# Nanobody variants against a bacterial HNH domain-containing protein

Target, the HNH domain-containing protein: MSGTCELCGRERELTFHHLIPRTTHRNKWFKKNFTRDELNRGLDLCRDCHSAIHTFIPNEKHLGRDFNTREKLLEHPELARFVEWVAHRGGKQRYRMRGGAPRR

Starting nanobody, numbered sequentially along the chain: EVQLVESGGGLVQPGRSLTLSCAASGFTVSDYPMGWYRQAPGKQRELVAAIFGDFIFYADSVKGRFTISRDNAKNSIYLQMNSLRPEDTALYYCAAGDWDGNDAKIYWGQGTQVTVSS

A model of the two together, with the target as the first chain:
């Protein structure tokens, strides 16, 4: 599915990023501090931006606790630099992997 | 099925160089974001260098000393580590990301130890 990436603003094929990663949803602290609806919130991102989040913030509890909004993600210095860089690249879309639907 | 095998670690004196290698199987290294992470005893795992497409990132602590590269013919990535310091001592991991669908998945190697000591 193509659309506007909610971080870099480019038109690309999009994947869904849970702002609070699904792997944390069974964790007691996350269940206590967030509703089910809040746990399921996310952004539609291009692969570059989605990959960058997990590359720079590989600890999913840290990601879900400290970077659980679009605004907080963009406060991360390295991720913000990446997003700015990729937004100015322009150029052709690259879609090497499946779009945003989960596979079971 | 996906495997990442690191090699090239060892014991070296400060100021020396090492080259780490990561051989990948089960996927093509040019198709995925890849990186090197390290974990020293008592510390959290930290990103050292990453490569995705033509974007390359280095942590500030290694910038100018370490170089990440990719060899598509050998399906491998490398970390050239120059001017090594005792604080570079850590278990170094190769990683590949598969950020598709609802869940992110990072494939980790088992690690190769780098020890910098006089």
């Amino acid at each position: 599915m193509s659309g506007t990436c909610e971080l870099c603003g480019r038109e690309r094929e999009l994947t869904f990023h849970h702002l609070i990663p699904r792997t944390t949803h069974r964790n007691k602290w996350f269940k206590k501090n967030f509703t089910r609806d809040e746990l399921n919130r996310g952004l539609d991102l291009c692969r570059d931006c989605h990959s960058a989040i997990h590359t720079f913030i590989p600890n999913e509890k840290h990601l879900g606790r400290d970077f659980n909004t679009r605004e907080k993600l963009l406060e991360h210095p390295e991720l913000a630099r990446f997003v700015e860089w990729v937004a100015h690249r322009g150029g052709k879309q690259r879609y090497r992997m499946r779009g945003g639907a989960p596979r079971r | 099925e996906v495997q990442l095998v690191e090699s090239g670690g060892g014991l070296v004196q400060p100021g020396r160089s090492l080259t780490l290698s990561c051989a990948a199987s089960g996927f093509t290294v040019s198709d995925y974001p890849m990186g090197w992470y390290r974990q020293a005893p008592g510390k959290q795992r930290e990103l050292v260098a990453a490569i995705f497409g033509d974007f390359i990132f280095y942590a500030d602590s290694v910038k100018g000393r370490f170089t990440i590269s990719r060899d598509n013919a050998k399906n491998s990535i490398y970390l050239q580590m120059n001017s090594l310091r005792p604080e570079d001592t850590a278990l170094y991991y190769c990683a590949a990301g598969d950020w598709d669908g609802n869940d992110a998945k990072i494939y980790w190697g088992q690690g190769t130890q780098v020890t910098v000591s006089s």

All structures and outcomes here are computed predictions, not experimental measurements.

## CDR3 and the target helix around S51

Step 1 makes G97→T in the binder's CDR3, and predicted affinity increases. Glycine has no lasting contact, whereas threonine rests against target S51 and hydrogen-bonds to target T55. The pose shifts, bringing binder W108 against target P58. A short hydroxyl side chain probably suits these small polar neighbours. This variant becomes the current lead.

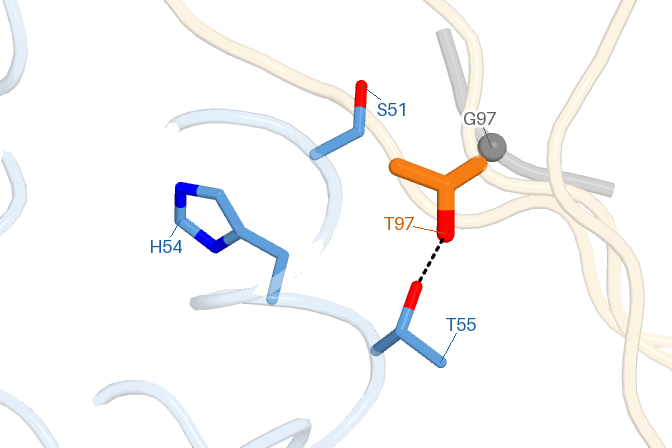
G97→T beside target S51, H54 and T55, with the old side chain gray, the new one orange and target residues blue. In every panel, a dashed line is a polar contact in that particular model; a bond that most other predictions lack is treated as absent in the text.

Step 2, W99→T in CDR3, is predicted to strengthen binding and is kept. Tryptophan lies against target T15, R47 and H50, while threonine meets H50 and S51 and hydrogen-bonds to the latter. The backbone of binder D31 also gains a hydrogen bond to target R47. The smaller residue may let the loop settle better against the helix.

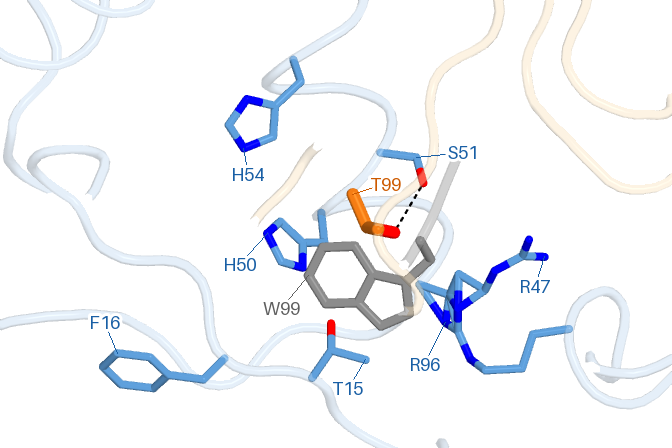
W99→T with target T15, R47, H50 and S51.

In step 3, T97→Y is predicted to weaken binding greatly, so T97 stays. Tyrosine still touches target T55, but loses threonine's hydrogen bond to it and the contact with target S51. The binder shifts, suggesting that the ring is too large for this site.

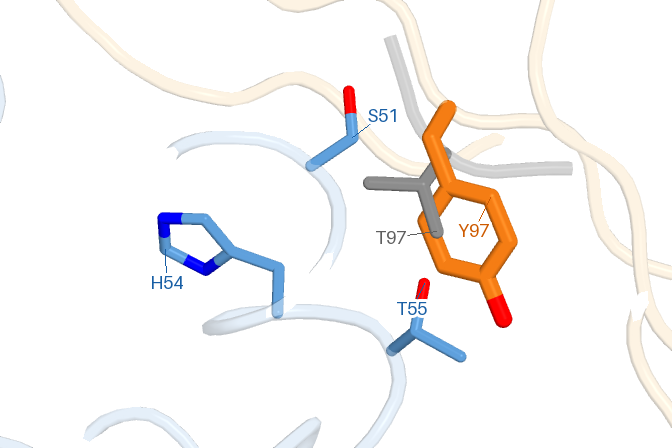
T97→Y with target S51, H54 and T55.

## The loops facing the target's arginines

Step 4 tries Y32→K in CDR1, and predicted affinity decreases. Tyrosine only grazes target R47, G100 and A101, and lysine finds no stable partner in the altered pose. A positive charge near R47 may be unfavorable, though such faint contacts explain little. Y32 is retained.

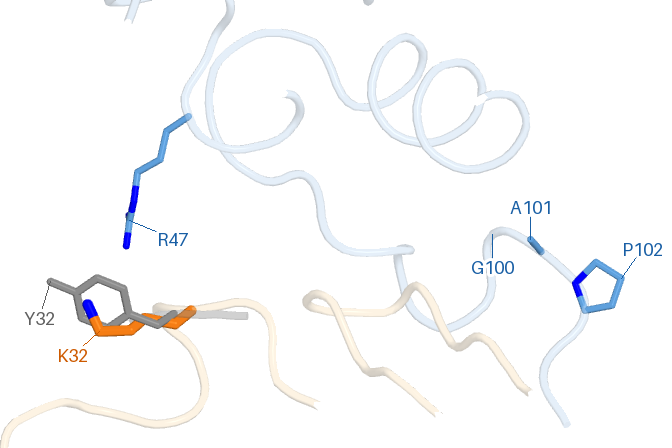
Y32→K near target R47, G100 and A101.

With D103→Y in CDR3, the step 5 variant is predicted to bind more weakly and is dropped. Aspartate forms a salt bridge with target R22, while tyrosine holds no contact. The binder also moves, and its D100 loses a salt bridge to target R47, so the cost may come from this wider disturbance.

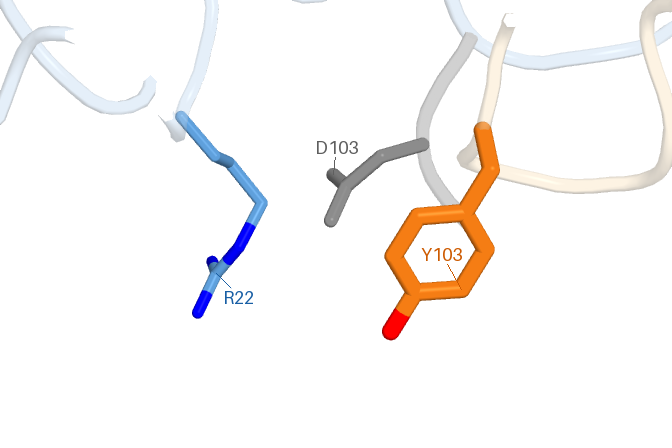
D103→Y near target R22.

Step 6 pairs T99→M with D100→Y in CDR3, a combination that is expected to hurt and is not kept. Methionine stays against target H50 and S51 without threonine's hydrogen bond, and tyrosine gives up the salt bridge to target R47. In the changed pose, binder F52 leaves target A52 and T55 for D48. The lost polar bonds are a plausible cause, but neither mutation can be blamed alone.

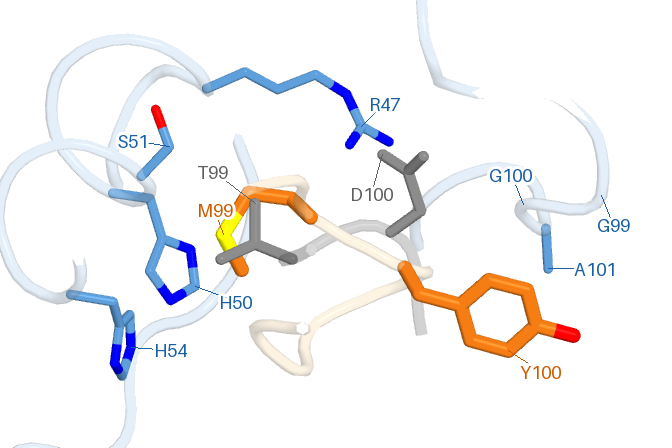
T99→M and D100→Y with target R47, H50 and S51.

Step 7 combines F55→L in CDR2 with N102→E in CDR3, and predicted affinity stays about the same. Leucine preserves phenylalanine's hydrophobic contacts with target F82 and W85. Glutamate turns a glancing contact with target R22 into a salt bridge, yet the pair brings no net benefit. The current lead stands.

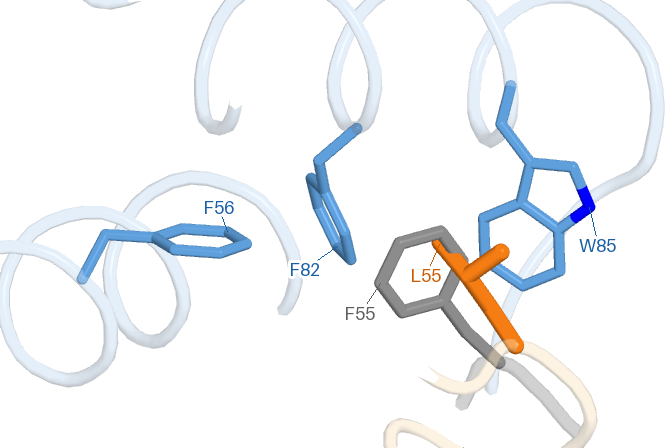
F55→L with target F56, F82 and W85.

D103→W, in step 8, is predicted to weaken binding and is set aside. Tryptophan trades the salt bridge with target R22 for a light touch on target H50. As the pose moves, binder D31 and D100 both lose their bonds to target R47. As with tyrosine, a bulky ring here appears to unsettle neighbouring interactions.

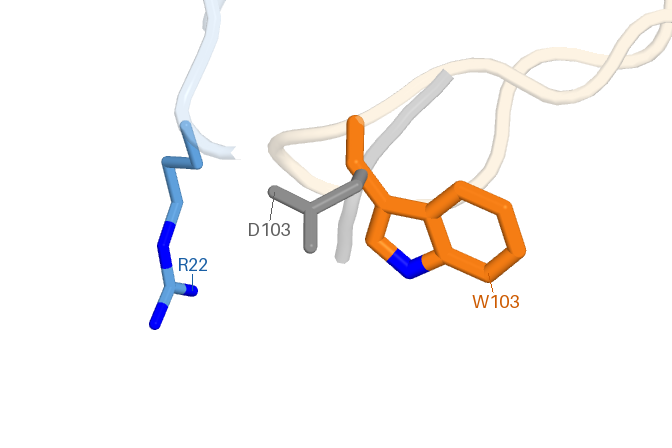
D103→W near target R22.

Step 9 makes Y107→W at the end of CDR3, and the variant is less likely to bind, by the model. Tyrosine just brushes target R103, and tryptophan has no persistent contact. So small a difference does not explain the result. Y107 stays.

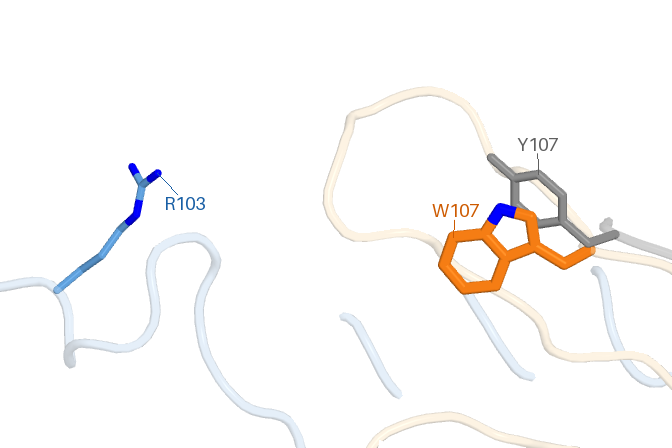
Y107→W near target R103.

## The target's helical face, from R47 to W85

Step 10 introduces P33→I in CDR1 and F52→K in CDR2, and the variant is predicted to bind more tightly. Proline touches only target S51, while isoleucine also reaches A52, T55 and F82, the patch previously covered by binder F52. Lysine instead forms a salt bridge with target D48 and lies along target W85.

The pose adjusts: binder D54 hydrogen-bonds to target W85, binder F55 meets target F56, and binder W108 leaves target P58. The mutations seem complementary, one taking over the packing as the other adds a charge pair, but neither is tested alone. Both enter the current lead.

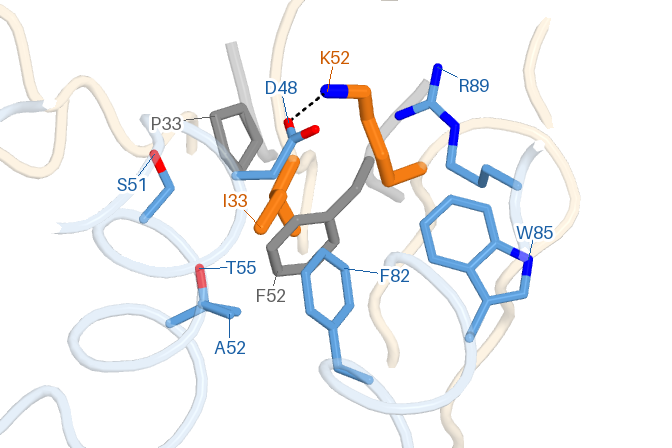
P33→I and F52→K with target D48, S51, A52, T55, F82 and W85.

In step 11, D98→I in CDR3 leaves predicted affinity essentially unchanged and is not adopted. Aspartate has no regular partner, and isoleucine only skims target S51. Nearby, binder T99 exchanges its packing against S51 for target T15 and R47. Position 98 itself probably contributes little.

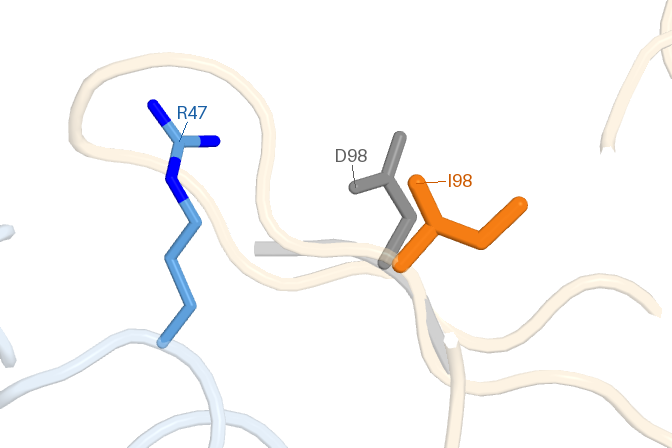
D98→I near target R47.

Step 12, F55→Y in CDR2, is expected neither to help nor to hurt. Both rings sit against target F56, R81, F82 and W85. Tyrosine adds a hydrogen bond to R81, while binder T99 loses one to target S51, and the two changes may offset each other. F55 remains.

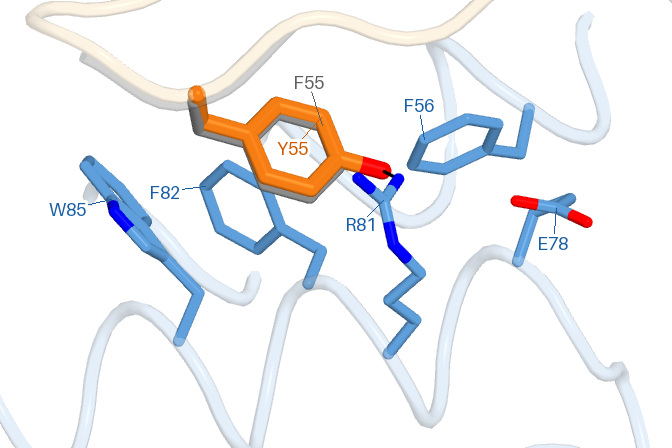
F55→Y with target F56, R81, F82 and W85.

Step 13 tests F57→Y, also in CDR2, and predicted binding is about level with the current lead. Either ring contacts target F56 and E78. The added hydroxyl gains no partner, which may be why it matters so little. The mutation is not carried forward.

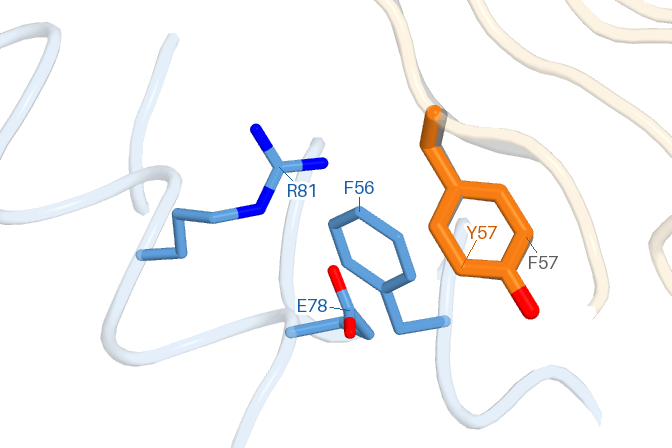
F57→Y with target F56, E78 and R81.

Step 14 joins F55→D in CDR2 with T99→Q in CDR3, and predicted affinity decreases sharply. Aspartate keeps contact with target W85 and gains a salt bridge to R89, but leaves target F56, R81 and F82. Glutamine still hydrogen-bonds to target S51, but loses threonine's contact with H50 and its bond to the R47 backbone. The binder shifts as well. Replacing a ring with a charge at an aromatic patch is probably costly, although the two effects cannot be separated. Neither mutation is kept.

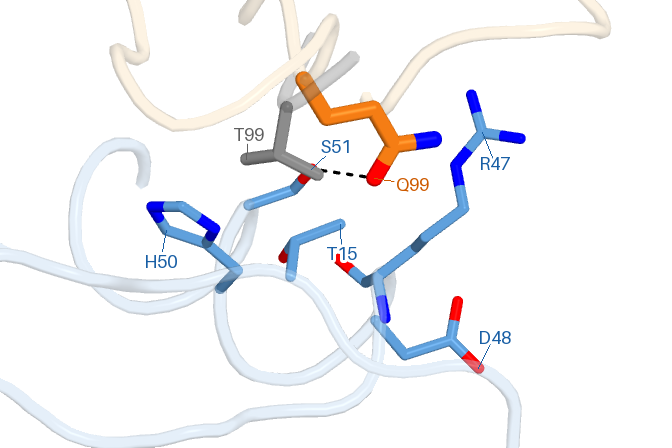
T99→Q with target R47, H50 and S51.

## CDR3 beside target R22

Step 15, D103→G, makes no clear difference to predicted affinity, and the current lead stands. Glycine loses the salt bridge to target R22 and only grazes H50, while binder T97 gains contact with target H54. The bridge therefore seems dispensable in this lead.

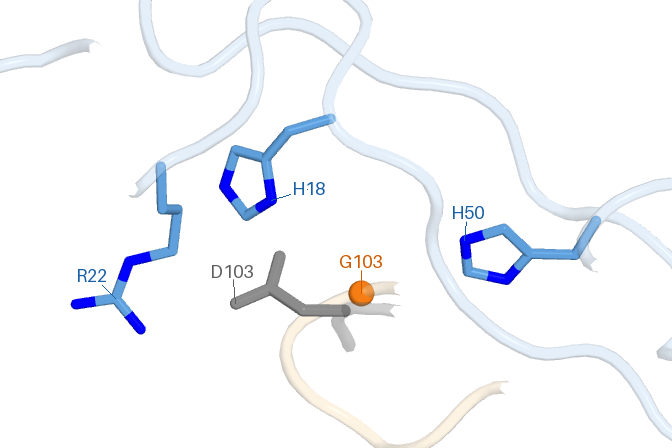
D103→G with target H18, R22 and H50.

With D103→Q, the step 16 variant is predicted to bind about as tightly as the current lead, which keeps D103. The salt bridge to target R22 fades to a marginal contact. Glycine and glutamine together suggest that the aromatic replacements suffer from bulk more than from lost charge, though those belong to an earlier lead.

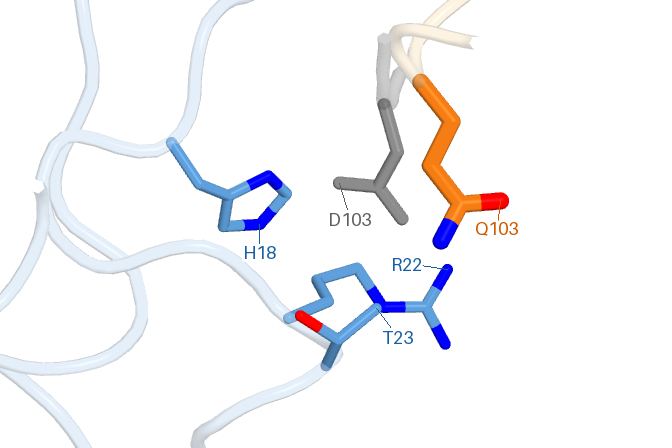
D103→Q with target H18, R22 and T23.

Step 17 makes N102→G, and predicted affinity holds roughly steady. Asparagine lightly touches target F16, R22 and H50, and glycine still skims F16 and H50, so there is probably little to lose here. Binder T99 drops its hydrogen bond to target S51 without evident cost. N102 stays.

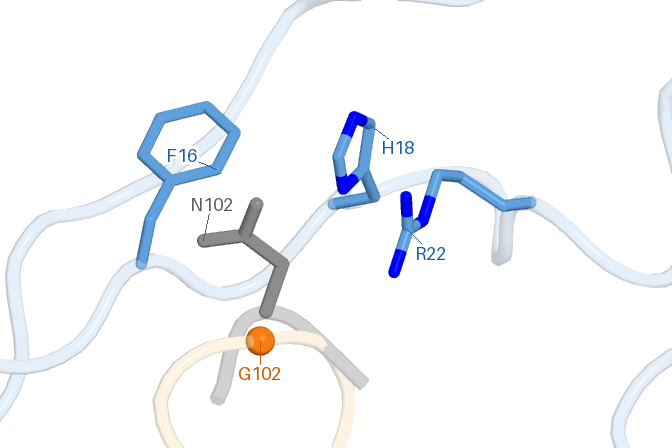
N102→G with target F16, H18 and R22.

## The whole interface

The best-ranked design is the step 10 variant, carrying P33→I, F52→K, G97→T and W99→T. It is predicted to bind far more tightly than the start, and its interface is modelled with confidence.

Its sequence: EVQLVESGGGLVQPGRSLTLSCAASGFTVSDYIMGWYRQAPGKQRELVAAIKGDFIFYADSVKGRFTISRDNAKNSIYLQMNSLRPEDTALYYCAATDTDGNDAKIYWGQGTQVTVSS

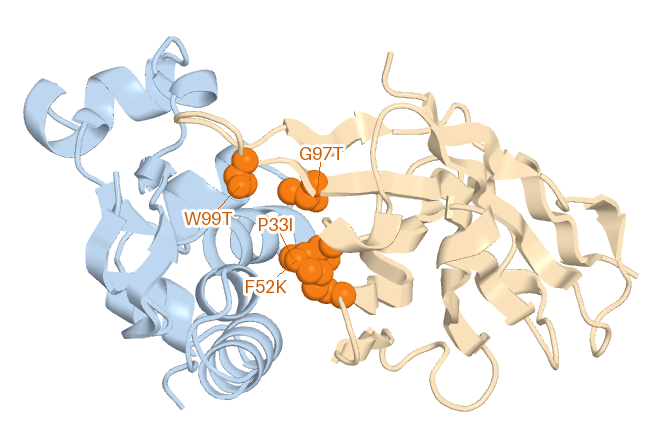
The final complex, with the target pale blue, the binder pale orange and side chains that differ from the start as orange spheres.

The predictions favor small polar residues against the target helix bearing S51 and T55, with threonine the best tried at both binder positions 97 and 99. They also favor a branched hydrophobic residue at binder 33 together with a positive one at 52, facing target D48. Binder positions 55 and 57 cover the aromatic surface around target F56, F82 and W85. Each accepts phenylalanine or tyrosine, and leucine at 55 is tolerated alongside N102→E. Binder Y37, L47, A104 and I106 complete the interface around target H54 to P58, but their alternatives are untested.

The predictions disfavor large rings at binder 97, 99 and 103, lysine at 32, tryptophan at 107, and the pairings of M99 with Y100 and D55 with Q99. Salt bridges to target R22 appear optional, so a close fit along the helices and hydrophobic cover for the aromatic patch come first.